How can a nanobody hold a helical surface where greasy and aromatic side chains mingle with lysines, beside a loop rich in isoleucine? It has to cover the nonpolar patches while leaving polar groups with partners or access to water. The target here is the Clostridium tyrosine recombinase XerD, possibly just one domain of it.

Target: MQSNKTCPLVEQYLDYLLIIKNRSENTILEYRTDLLMFFSYIIKLRNINIVDINFEQVNLEFIKSITLQDMYSFISYCQKSLNASAGTRARKIVSIRQFWKYLKTKAHVIENNIAEELETPKLPKRIPKYLNLEESVRLLLE

Starting nanobody: QVQLVESGGGLVQAGGSLRLSCAASGSISDAVHVGWYRQAPGKQRELVAAIYGGSKANYADSVKGRFTLSRDNAKNTVYLQMNSLKPEDTAVYYCNVVGPQQYWGQGTQVTVSS

A model of the two together, with the target as the first chain:
Amino acid sequence: MQSNKTCPLVEQYLDYLLIIKNRSENTILEYRTDLLMFFSYIIKLRNINIVDINFEQVNLEFIKSITLQDMYSFISYCQKSLNASAGTRARKIVSIRQFWKYLKTKAHVIENNIAEELETPKLPKRIPKYLNLEESVRLLLE
Amino acid sequence: QVQLVESGGGLVQAGGSLRLSCAASGSISDAVHVGWYRQAPGKQRELVAAIYGGSKANYADSVKGRFTLSRDNAKNTVYLQMNSLKPEDTAVYYCNVVGPQQYWGQGTQVTVSS
Repeated sequence: MQSNKTCPLVEQYLDYLLIIKNRSENTILEYRTDLLMFFSYIIKLRNINIVDINFEQVNLEFIKSITLQDMYSFISYCQKSLNASAGTRARKIVSIRQFWKYLKTKAHVIENNIAEELETPKLPKRIPKYLNLEESVRLLLE
Repeated sequence: QVQLVESGGGLVQAGGSLRLSCAASGSISDAVHVGWYRQAPGKQRELVAAIYGGSKANYADSVKGRFTLSRDNAKNTVYLQMNSLKPEDTAVYYCNVVGPQQYWGQGTQVTVSS
């Protein structure tokens, strides 16, 4: 039932988004899902035999240990192993970038935002159907 | 909420084959680890085969060349084909899926007689 412990830093960020930035609960759920999936990936990558995932280990020191290569490795896994679309991968990139931006610019707990260099995949050219992903992300975060 | 249901276990003679199935009750598109563990009596649960980290399926050394992990994305089902079974393969086999949450199946018994 309680197979996963909470990630305090992620929940503080999500509270900020909900209360201060007035984001929808659906948006909060999507960000939580993306971030926990990302952290699950890194935890498993570092110890593939682990039986019990505990998100309390995602503390500041753990976050500072994450590299840009870790982020691209996760996105590559989503594409190659899970068959995630370009749009889905772009949304996960947004979730990661915005969390690191928050940690630097609002929470002031990191000095370097390594996710600034994390590039968004190029979306298919179906102009009548959707906005540019970065434009969509900017709209969601304002 | 994802439930995992294993099937295909049973009693088999050494040298025989079994195919384990793990059916998920919902989408596993957010999974970052899909695979199988096993636990023999008196031993720790150990990884048998898994897809993780953007790589092809990985296998424990003790099962390489004999076991094959595959998945049917349309059915949200993961399979473990076990060939050339040995008494040492006797264990409870557990399906494991990890994403934003971790899920385990209830386990299916595999018993290999000599």

Every structure and binding verdict here comes from computation, and none is measured. Numbering runs sequentially along each chain rather than following an antibody scheme. Each mutant is built on, and compared with, the baseline, meaning the best design so far.

Problem. Should H33S, in the binder's CDR1, be considered a downgrade from the starting design?

Solution. No, it is a large predicted upgrade. Histidine rests against target K44, and serine does too, so the contacts alone do not explain the gain. A small, neutral side chain may sit more comfortably beside the lysine than a bulky ring. H33S enters the baseline.

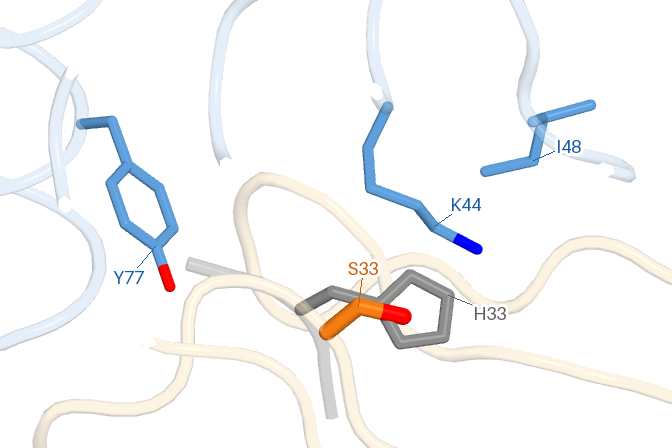
H33S near target K44, I48 and Y77, with the old side chain gray, the new one orange and target residues blue. Here and below, any dashes link polar atoms that lie close in one sampled model; the description keeps to bonds found in a majority of the models.

Problem. Would V32Y, in CDR1, tighten or loosen the grip on the target?

Solution. It is predicted to loosen it greatly. Valine nestles among target M37, S40, Y41 and Y77, whereas the mutant has no reliable modelled pose. A hollow that suits a compact, nonpolar side chain probably cannot take an aromatic ring. V32 stays.

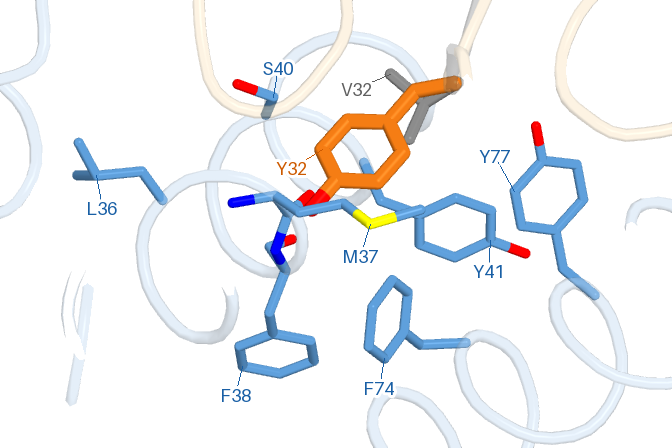
V32Y laid onto the earlier design's pose, with target M37, S40, Y41 and Y77 among the residues shown.

Problem. Should Q102Y, in CDR3, be a priority when choosing binders to make?

Solution. No, predicted binding falls sharply. Glutamine hydrogen-bonds to the backbone of target V51 and lies against I53. The tyrosine mutant cannot be placed with confidence. Its rigid ring may be unable to reproduce the reach of a flexible amide, so Q102 remains.

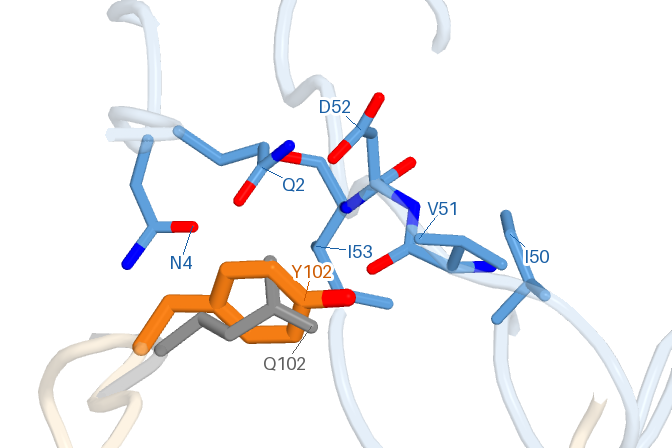
Q102Y overlaid on the earlier pose, beside target I50, V51, D52 and I53.

Problem. Is G99L, in CDR3, a step down from the baseline?

Solution. Yes, a steep one in the prediction. Glycine hydrogen-bonds through its backbone to target S40, while leucine leaves the binding arrangement uncertain. The loop may need glycine's close approach or its unusual freedom to bend. The substitution is dropped.

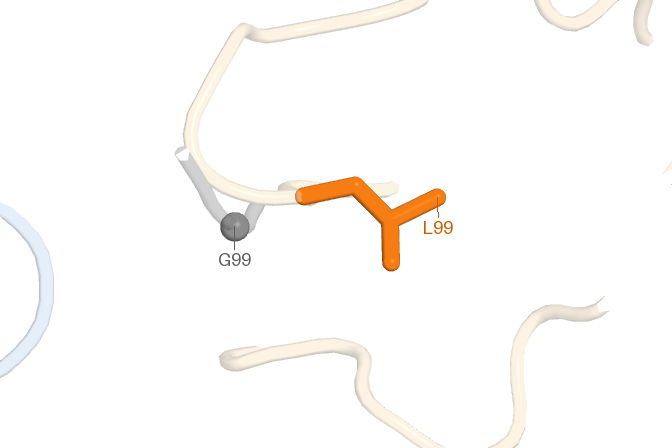
G99L, with no target residue close enough to be drawn.

Problem. Does S33M, in CDR1, strengthen or weaken the hold?

Solution. The modelled hold is much weaker. Serine contacts target K44, but methionine yields no dependable pose. Since serine also outperforms histidine, this position seems to prefer a short side chain. S33 is retained.

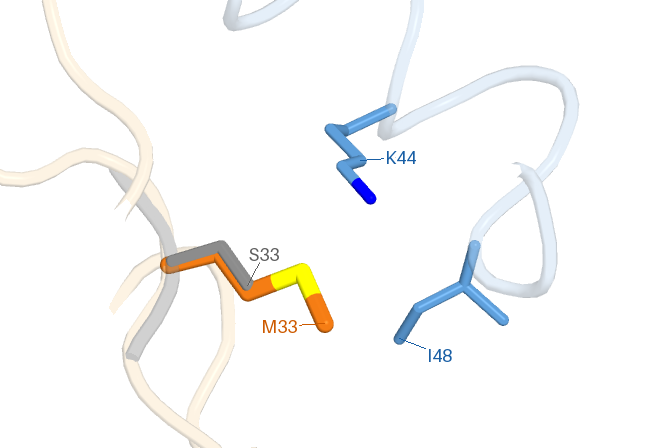
S33M with target K44 and I48.

Problem. Does G99T, in CDR3, deserve priority?

Solution. No, expected binding drops a long way. Glycine's backbone bond to target S40 again gives way to an unresolved pose. Threonine is smaller and more polar than leucine, which suggests that the difficulty lies in having a side chain here at all. G99 stays.

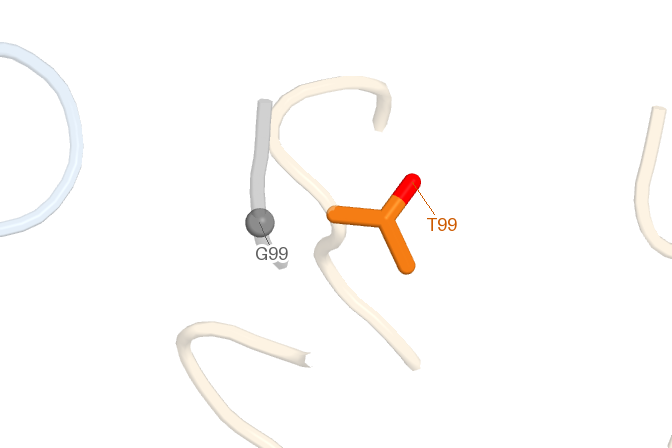
G99T, with no target residue within drawing range.

Problem. Would Y52P, in CDR2, count as a downgrade?

Solution. No, it is a predicted upgrade. In the baseline, tyrosine hydrogen-bonds to the backbone of target Y41 and L45 and presses against both, as well as K44 and I48. Proline keeps only I48. Lost contacts do not account for a gain, but proline may stiffen the loop or relieve crowding against the helix. The baseline becomes H33S+Y52P.

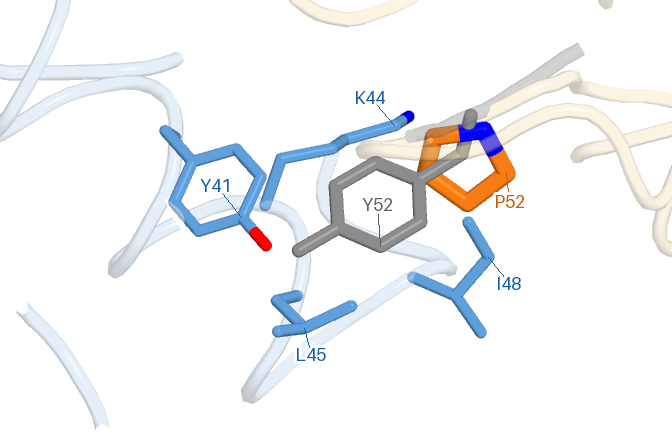
Y52P beside target Y41, K44, L45 and I48.

Problem. Would P100S, in CDR3, tighten or loosen the grip?

Solution. Probably neither, as predicted binding is about the same. Proline lies against target T33 and M37, and serine keeps both while adding L36. The ring appears dispensable, but the extra contact brings no evident benefit. The baseline keeps P100.

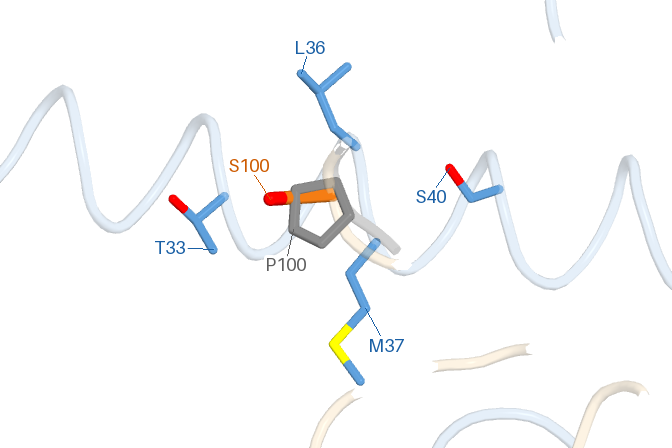
P100S with target T33, L36, M37 and S40.

Problem. Is S29L, in CDR1, worth moving up the queue?

Solution. No, computed binding is far poorer. Serine only grazes target M37 and L82, and leucine grazes L82 alone. Elsewhere, binder framework residue Y37 loses its packing against target I50. These small changes hardly explain so large a fall, though leucine might disturb the loop and shift the binder. S29 is kept.

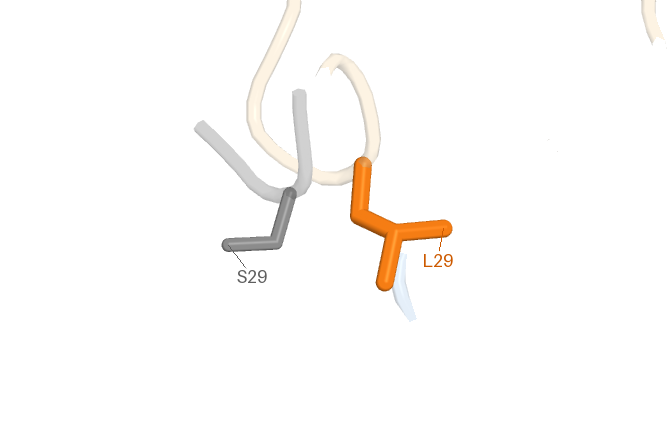
S29L, with no target residue near enough to appear.

Problem. Should G53Y, in CDR2, be seen as a downgrade?

Solution. Yes, the prediction is worse. Glycine just brushes target Y41 and Y77. Tyrosine packs against target L45 and hydrogen-bonds to its backbone, while binder G54 gains a backbone bond to target S81. The added contacts leave the decline unexplained; a cost in loop shape may outweigh them. G53 stays.

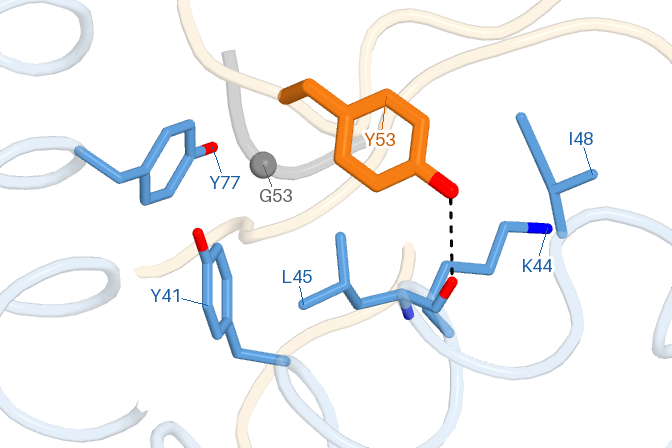
G53Y among target Y41, K44, L45, I48 and Y77.

Problem. With Y52P now in place, would V32Y tighten or loosen the grip?

Solution. It loosens the predicted grip severely, as before. Valine still meets target M37, S40, Y41 and Y77, and tyrosine again gives no trustworthy pose. The change in CDR2 apparently makes no extra room here, and valine is retained.

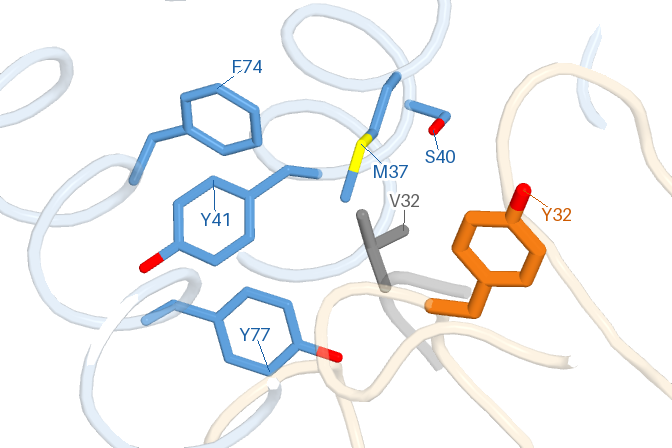
V32Y superimposed on the earlier pose, near target M37, S40, Y41, F74 and Y77.

Problem. Should Y103W, in CDR3, be prioritized?

Solution. There is no particular reason to, since expected binding is essentially unchanged. Neither aromatic residue keeps a steady contact with the target, so the larger ring presumably has nothing to cover. Y103 remains.

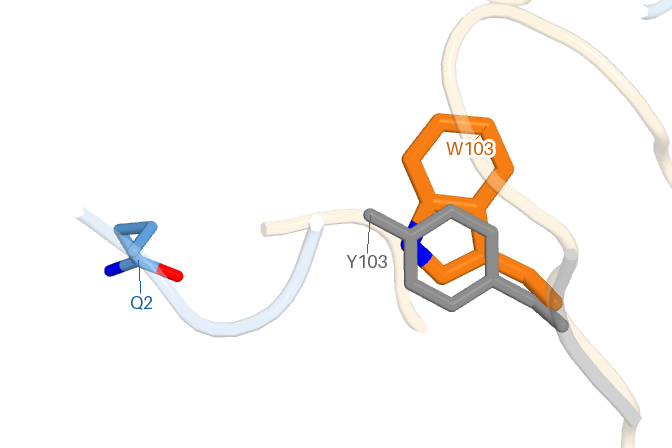
Y103W with target Q2.

Problem. Is G99L a downgrade from the baseline that carries Y52P?

Solution. Yes, a large predicted downgrade. This time a pose emerges, in which leucine loses the backbone bond to target S40 and makes no lasting contact of its own. Binder P100 trades target T33 for L36, and binder Q102 gains target D52. Meanwhile, binder D30 leaves target M37 and binder V32 leaves target Y77. The substitution seems to unsettle both CDR3 and CDR1, and it is discarded.

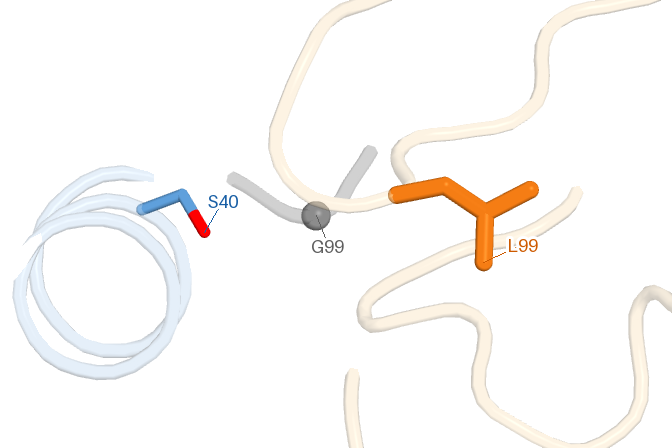
G99L beside target S40.

Problem. Does V32F, in CDR1, make the hold firmer or looser?

Solution. Much looser, according to the model. No convincing pose replaces valine's fit among target M37, S40, Y41 and Y77. Phenylalanine lacks tyrosine's hydroxyl yet also fares badly, pointing to the ring's bulk as the likely obstacle. V32 stays.

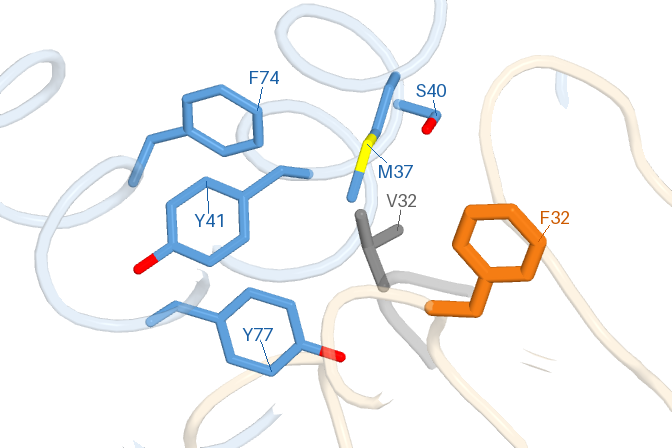
V32F laid onto the earlier pose, with target M37, S40, Y41, F74 and Y77.

Problem. Should A31L, in CDR1, be among the first binders made?

Solution. No, predicted binding declines steeply. Alanine's backbone hydrogen-bonds to target Y77, while the leucine mutant finds no well-defined pose. The larger side chain may keep that backbone from coming close enough. A31 is kept.

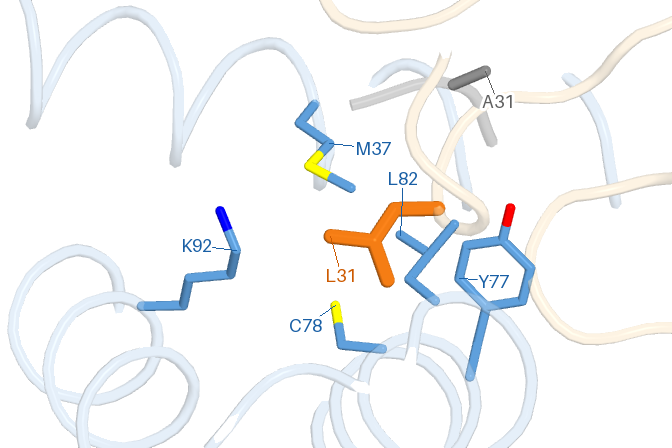
A31L overlaid on the earlier pose, near target M37, Y77, C78, L82 and K92.

The best design overall is H33S+Y52P. It is predicted to bind far better than the starting nanobody, though confidence in its modelled interface is only moderate.

Final nanobody: QVQLVESGGGLVQAGGSLRLSCAASGSISDAVSVGWYRQAPGKQRELVAAIPGGSKANYADSVKGRFTLSRDNAKNTVYLQMNSLKPEDTAVYYCNVVGPQQYWGQGTQVTVSS

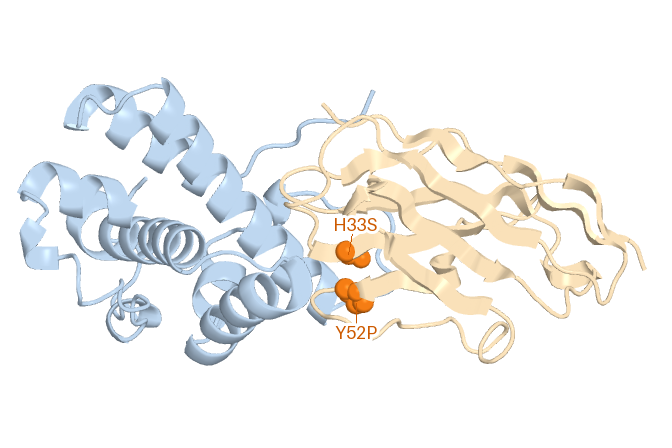
The whole final complex, with the target pale blue, the binder pale orange and the side chains of H33S+Y52P as orange spheres.

Against this target's helices, the predictions favor small binder residues. Compact, nonpolar V32 sits among target M37, S40, Y41 and Y77. Binder A31 and G99 make backbone hydrogen bonds to target Y77 and S40, respectively, and short S33 meets target K44. Binder position 100 accepts proline or serine against target T33 and M37.

Along the target's loop, the predictions favor binder P52 against target I48, and the amide of binder Q102 bonded to the backbone of target V51. Binder framework residues Y37, L47 and W104 cover target I48 through V51, with Y37 also hydrogen-bonding to target K44, though none of the three is varied here.

The substitutions to avoid, on these predictions, are those that add bulk: aromatics at binder positions 32, 53 and 102, leucine at 29 and 31, methionine at 33, and leucine or even threonine in place of G99.